# Fitting a helical minibinder to a PAS domain

A surface that mixes oily side chains with polar loops and acidic residues poses a double problem: a binder must cover the nonpolar area without stranding charged or hydrogen-bonding groups away from water. This site on a PAS domain-containing protein presented such a mixture to a 64-residue minibinder. All structures and binding effects described here came from prediction rather than measurement.

Target sequence: MAEDTHHEHLIKELTQLLEPVLTGSPQAVYLYLDDTHKACNQKFADLIGYTSPEEWVANENPIDDVDEEDQERTVKAYMNASTNLKASEEKINLVKKDGEKISVEVIFVPLSYRNEIFVLHFIERR

Starting binder sequence: SLTAKEEFIAFFTEGATPEKIEYFREKVRTLDRDDPDHAVYKNGLLIVYALDGKEEELEEVERM

The predicted pose of the binder on its target:
């Protein structure tokens, strides 16, 4: 509805603004507003076994990409970043599209754009 | 002392002052590109320059 339209506009603007980060970073990167408004670079899609960023974005349940044992900790880190503007690092397992578990370090980076908070995630395989 | 990741986290929590930006630039210039810490400092610069519309600085950092 109105919230979805706002995030649809915002994700397009942020993806354009942050294109130098998405393409210039040597790491896997994703940007998250909500389950249906998100973006990533090809390095992240490759890391978790998707063929393209668009294929990952089409997955409306991205929490399933996080190993069940690590989901609560991941949500807490995201909420602390998005609510309290606290960047942090977590060591978690991700689950690739084929079911393989991989160990990663994720840095949660809260940023502000036009009075909206969004979170960039930088991922390094362990 | 702080790790590169701790400095990166502090960079966004405490504020990206001109002095901290120059510190990150020096790290990117001096670290080996294969050093995992190089990527951490580079990411910090890419974010700040992208948000501030600093096109020349972005092009420079992308080549570092």
């Amino acid at each position: 509805m109105a919230e979805d339209t706002h995030h649809e506009h915002l994700i397009k603007e942020l993806t354009q603004l942050l294109e130098p980060v998405l393409t210039g970073s040597p790491q896997a990167v994703y940007l998250y507003l909500d389950d249906t408004h998100k973006a990533c670079n090809q390095k992240f899609a490759d890391l978790i076994g998707y063929t393209s960023p668009e294929e990952w974005v089409a997955n409306e349940n991205p929490i399933d990409d996080v190993d069940e044992e690590d989901q609560e900790r991941t949500v807490k880190a995201y909420m602390n970043a998005s609510t309290n503007l606290k960047a942090s690092e977590e060591k978690i397992n991700l689950v690739k599209k084929d079911g393989e578990k991989i160990s990663v370090e994720v840095i949660f980076v809260p940023l502000s754009y036009r009075n909206e908070i969004f979170v960039l995630h930088f991922i390094e395989r362990r | 002392s702080l790790t590169a990741k701790e400095e990166f986290i502090a960079f966004f929590t405490e504020g990206a002052t001109p002095e901290k930006i120059e510190y990150f630039r020096e790290k990117v210039r001096t670290l080996d590109r294969d050093d995992p810490d190089h990527a951490v400092y580079k990411n910090g610069l890419l974010i700040v320059y992208a948000l501030d519309g600093k096109e020349e600085e972005l092009e420079e950092v992308e080549r570092m």

In the starting model, binder helix 1 lay against the target's strands, helix 3 reached from target P26 to V21 and L111, and helix 4 touched target P20. Each variant was built on and compared with the best binder so far, called the working design. Mutations always refer to the binder.

## 1. F8D/I47K

Binder F8 rested on target I107, V109 and F122, and binder I47 on target V21, L111, L120 and F122. Making both charged was strongly disfavored by the calculation. No reliable bound arrangement emerged, plausibly because burying charges against nonpolar residues costs their hydration and returns little.

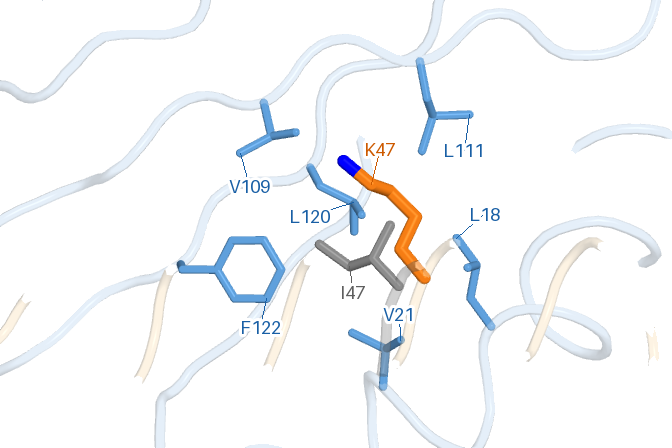
I47K is shown near target V21, L111, L120 and F122, with the old side chain gray, the new one orange and target residues blue. Throughout, dashed lines are the polar contacts of just the one model drawn; only those that persist from model to model count as bonds in the text.

## 2. F8Y/I9E

This variant added a hydroxyl to binder F8, which faced target I107, V109 and F122, and put an acid in place of binder I9, which touched target A87 and S88. Predicted affinity decreased sharply. The binder could not be placed with confidence; either new polar group may have been costly to bury.

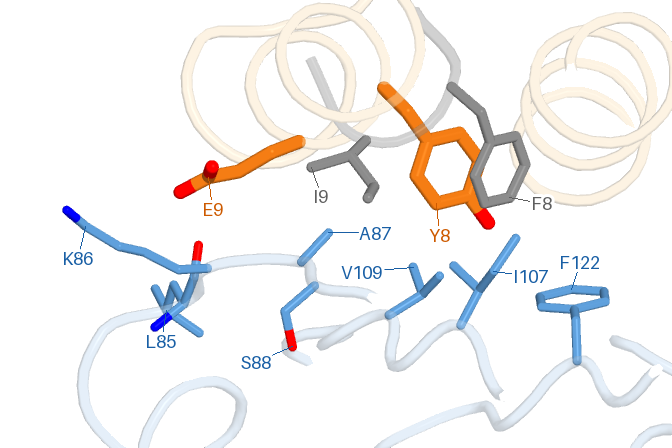
F8Y and I9E are shown with target A87, S88, I107, V109 and F122.

## 3. A39G/L58F

Binder A39, touching target P26, lost its methyl group, while binder L58, against target P20, became aromatic. The variant scored above the start and became the working design.

G39 made no lasting contact, whereas F58 stayed on target P20. Aromatic faces often pair well with proline rings, a possible source of the gain, though neither mutation was tested alone. Elsewhere, binder I9, T13 and L51 gained contacts with target I107, K86 and Y113, respectively. Losses included binder K5's salt bridge to target E124 and binder N43's hydrogen bond to target Q27.

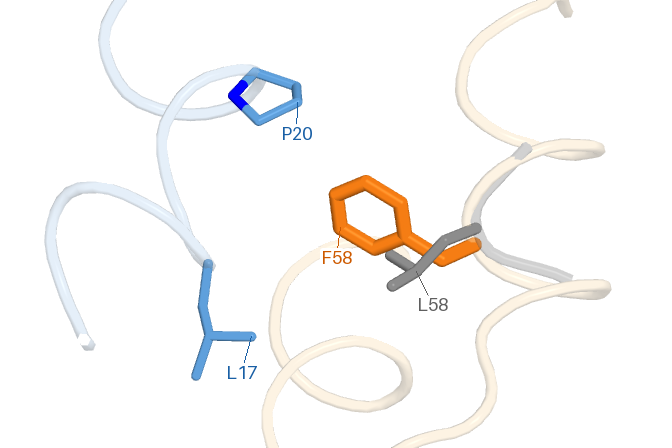
L58F is shown beside target L17 and P20, with the old binder laid onto the new pose.

## 4. L46V/A50L

Binder L46, on target V21, was shortened, and binder A50, on target L17, was enlarged. Predicted affinity was essentially unchanged, and neither mutation was kept. V46 only grazed target V21, while L50 reached target L18 and P20. Packing gained in one place may have offset packing lost in another.

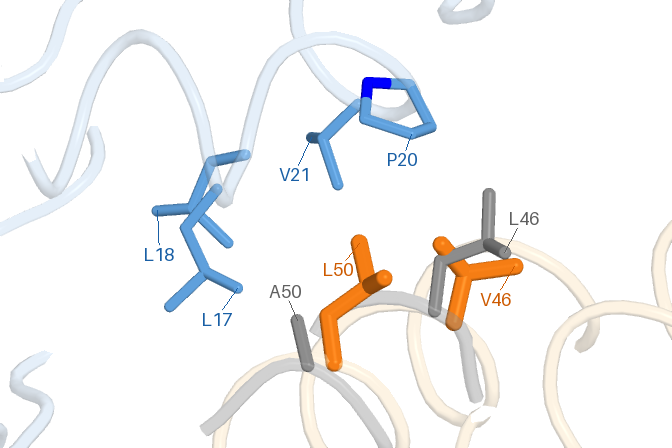
A50L and L46V are shown with target L17, L18, P20 and V21.

## 5. I9Q/I47W

Glutamine replaced binder I9, then touching target A87 and I107, and tryptophan replaced binder I47 among target V21, L111, L120 and F122. The pair scored far below the working design.

Q9 hydrogen-bonded to the backbone of target A87, and W47 extended to target L18, L22 and V29. However, binder F8, F12 and T13 lost their respective contacts with target V109, L111 and K86. The bulky indole may have displaced helix 1, so that new contacts came at the expense of established ones.

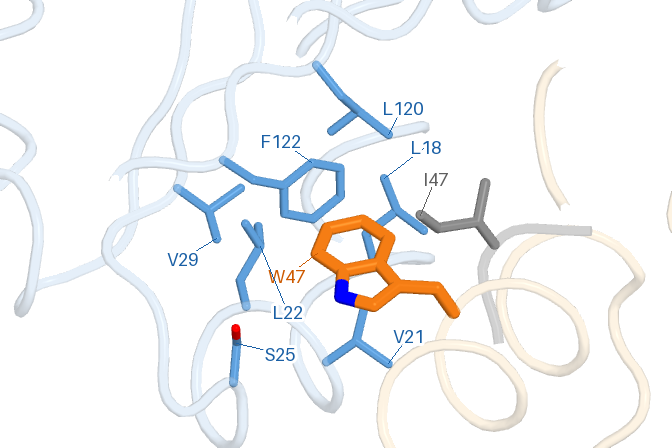
I47W is shown among target L18, V21, L22, V29, L120 and F122.

## 6. L46F/L51F

Binder L46 contacted target V21, and binder L51 lay against target L111, Y113 and F118. With both changed to phenylalanine, predicted affinity decreased greatly. The rings kept those partners, F46 adding target P20 and F51 adding target L14, L17 and L18, while binder E62 left target P20. The contacts did not explain so large a drop, although crowding was possible.

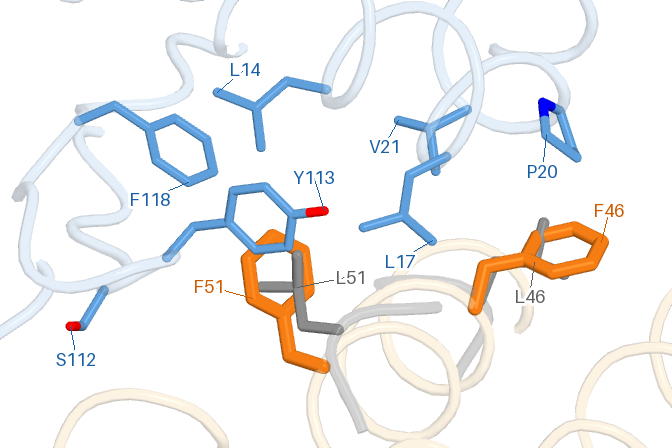
L51F and L46F are shown with target L14, L17, P20, V21, Y113 and F118.

## 7. K5E/A50L

Binder K5, which formed salt bridges with target E89 and E105, had its charge reversed, and binder A50, beside target L17, again became leucine. The calculation strongly disfavored the combination.

E5 lost the salt bridges and sat near the like charge of target E124, while L50 touched target L17 and L18. Because A50L had been tolerated in variant 4, charge reversal was the likelier cause, though the shorter V46 could have made room for leucine there.

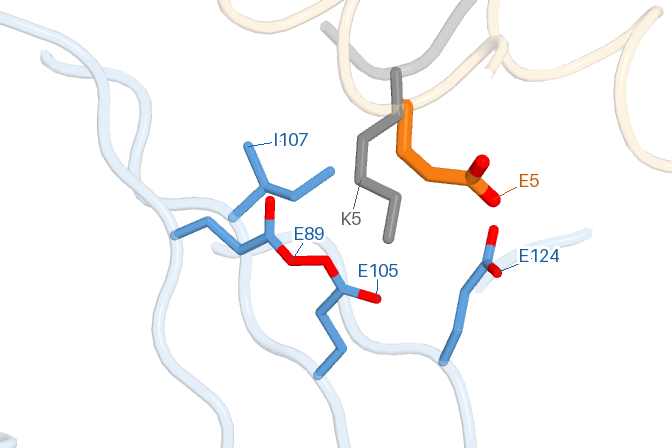
K5E is shown with target E89, E105, I107 and E124.

## 8. L46M/F58W

Methionine replaced binder L46 on target V21, and tryptophan replaced binder F58 on target P20. This variant scored below the working design. Both new side chains touched target P20, but position 46 gave up target V21, and binder E62 lost the proline. Gathering more bulk around that ring may have been a poor trade.

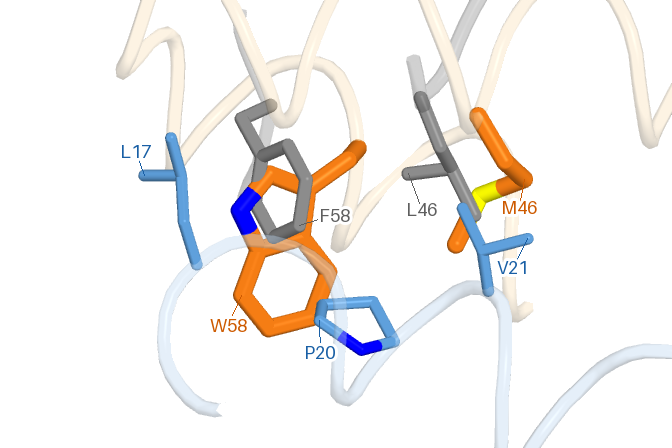
L46M and F58W are shown near target L17, P20 and V21.

## 9. F8W/I47V

Binder F8, on target I107, V109 and F122, grew to tryptophan, while binder I47, on target V21, L111, L120 and F122, shrank to valine. A large decrease in predicted affinity followed. W8 lost target V109, and V47 retained only target V21. Both remained hydrophobic, suggesting that this patch required a particular shape as well as nonpolar chemistry.

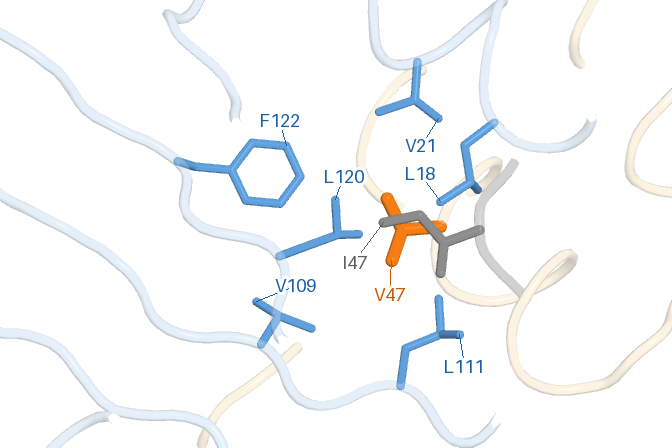
I47V is shown with target V21, L111, L120 and F122.

## 10. F12L/L51F

Binder F12, against target V109 and L111, exchanged residue types with binder L51, against target L111, Y113 and F118. The swap was heavily disfavored by the calculation and yielded no trustworthy pose. L51F had now appeared in two large declines, hinting that a rigid ring fitted poorly there, but always alongside another mutation.

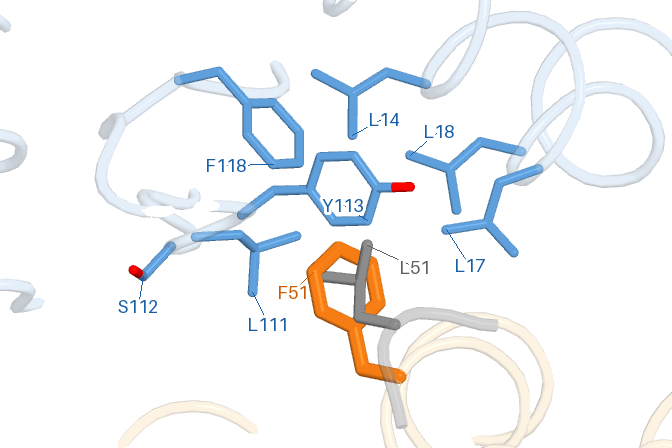
L51F is shown near target L14, L18, L111, Y113 and F118.

## 11. G39S/L51M

Serine replaced binder G39, which had no stable partner, and methionine replaced binder L51 beside target L111, Y113 and F118. Predicted affinity increased, and both mutations joined F58 in the working design.

S39 restored contact with target P26. M51 touched target L14 and L111, while binder F12 lost target L111. Serine may have helped by filling space beside the loop and being less flexible than glycine, and unbranched methionine may have adapted well to its neighbors. The pair did not separate these possibilities.

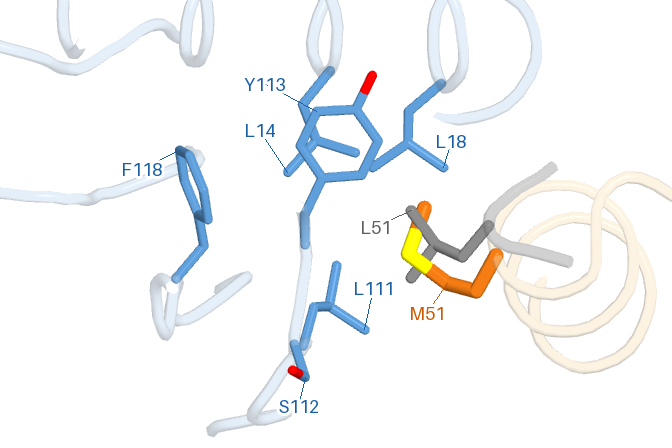
L51M is shown with target L14, L111, Y113 and F118.

## 12. F12L/N43D

Binder F12, on target V109, became leucine. Binder N43, which hydrogen-bonded to target S25 and leaned on target F122, became aspartate. The result scored far below the working design.

L12 still reached target V109, but D43 made only glancing contact with target V21, S25 and F122. Aspartate resembles asparagine in shape yet carries a charge and lacks its side-chain hydrogen-bond donor, which probably suited this partly nonpolar spot badly. Losing the ring at binder position 12 may also have mattered.

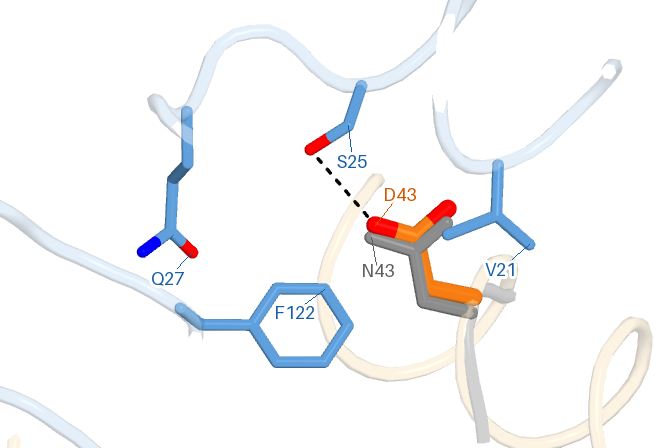
N43D is shown with target V21, S25, Q27 and F122.

## 13. I9L/F58Y

Binder I9, touching target A87, S88 and I107, became its isomer leucine, and binder F58, on target P20, gained a hydroxyl. The calculation disfavored this variant. Y58 added a hydrogen bond to the backbone of target L17, but L9 lost target I107, and binder N43 lost target S25 and F122. The new bond apparently did not repay those losses.

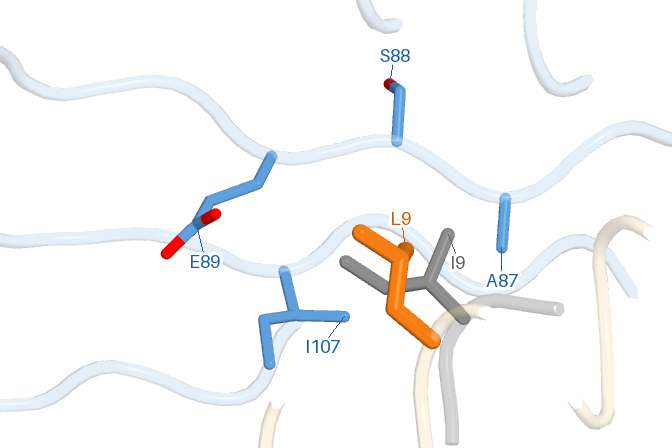
I9L is shown beside target A87, S88, E89 and I107.

## 14. F8M/E62M

Methionines replaced binder F8, on target I107, V109 and F122, and binder E62, on target P20. Predicted affinity decreased. M62 preserved the proline contact, whereas M8 held only target F122. The likelier cost was at position 8, where a slender chain covered less of the strands than the flat ring had.

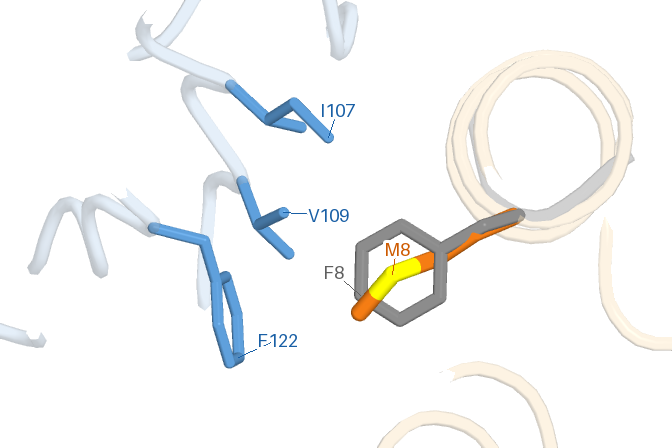
F8M is shown with target I107, V109 and F122.

## 15. K5F/F12S

Binder K5, by then paired with target E89, E105 and E124, became phenylalanine, and binder F12, on target V109, became serine. This variant scored far below the working design, with no dependable model of the complex. It probably suffered from removing both charge pairing and nonpolar surface from helix 1.

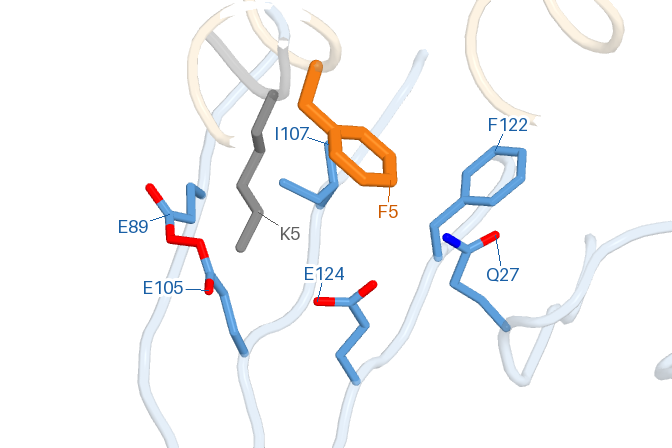
K5F is shown near target E89, E105, I107 and E124.

## 16. K5P/F12R

Proline replaced binder K5 at the target's acidic cluster, and arginine replaced binder F12 at target V109. Predicted affinity decreased steeply, and the binder's placement was uncertain. Proline cannot form salt bridges and may have distorted the helix, while arginine would have brought charge to an oily surface.

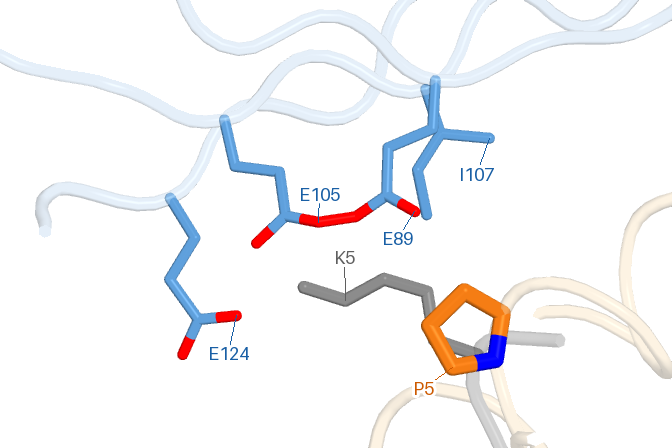
K5P is shown with target E89, E105, I107 and E124.

## 17. M51L/E55R

Binder M51, touching target L14 and L111, reverted to leucine, and binder E55, which had no persistent target contact, became arginine. The variant scored about level with the working design, which was retained.

L51 contacted target L111 and Y113, R55 found no steady partner, and binder N43 lost its hydrogen bond to target S25. Leucine and methionine thus seemed comparable, hinting that S39 contributed to the gain in variant 11, although E55R clouded the comparison.

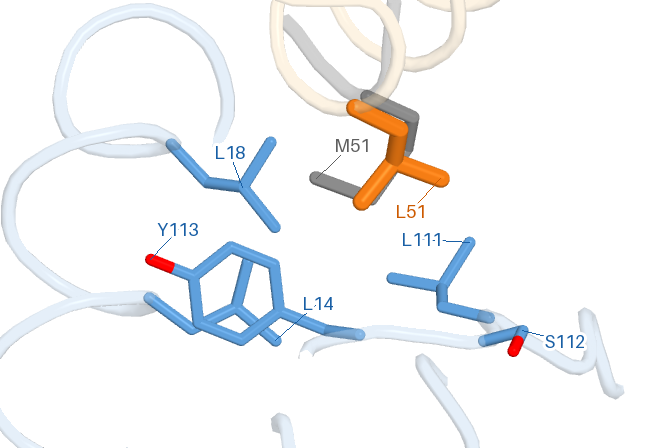
M51L is shown with target L14, L18, L111 and Y113.

## The final design and what the target wants

Variant 11 was the best overall. Carrying A39S/L51M/L58F relative to the start, it scored far above that design and had a confidently predicted interface.

Final binder sequence: SLTAKEEFIAFFTEGATPEKIEYFREKVRTLDRDDPDHSVYKNGLLIVYAMDGKEEEFEEVERM

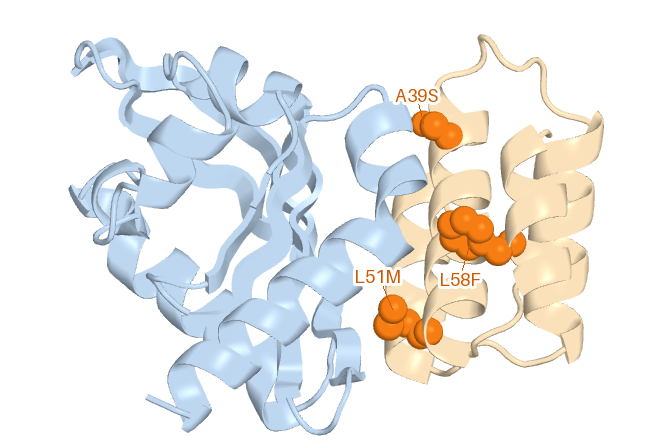
The final complex is shown with the target pale blue, the binder pale orange and side chains that differ from the start as orange spheres.

Because mutations came in pairs, preferences at single positions remained inferences. At the center, the predictions favored closely fitted hydrophobic residues: binder F8 across target I107, V109 and F122, and binder I47 against target L111, L120 and F122. Binder I9 and F12 extended this packing along the strands, and binder L46 covered target V21. Methionine or leucine suited binder position 51 beside target L111, and phenylalanine suited position 58 on target P20, next to binder E62.

Around that center, the predictions favored positive charge at binder position 5 for target E89, E105 and E124, a neutral amide at 43 for target S25, and a small serine at 39 beside target P26. Binder T13 supplied a hydrogen bond to the backbone of target A87. They disfavored variants that removed the lysine, put charge into the nonpolar patch, reshaped binder positions 8 or 47, or placed a ring at 51, even when new contacts appeared.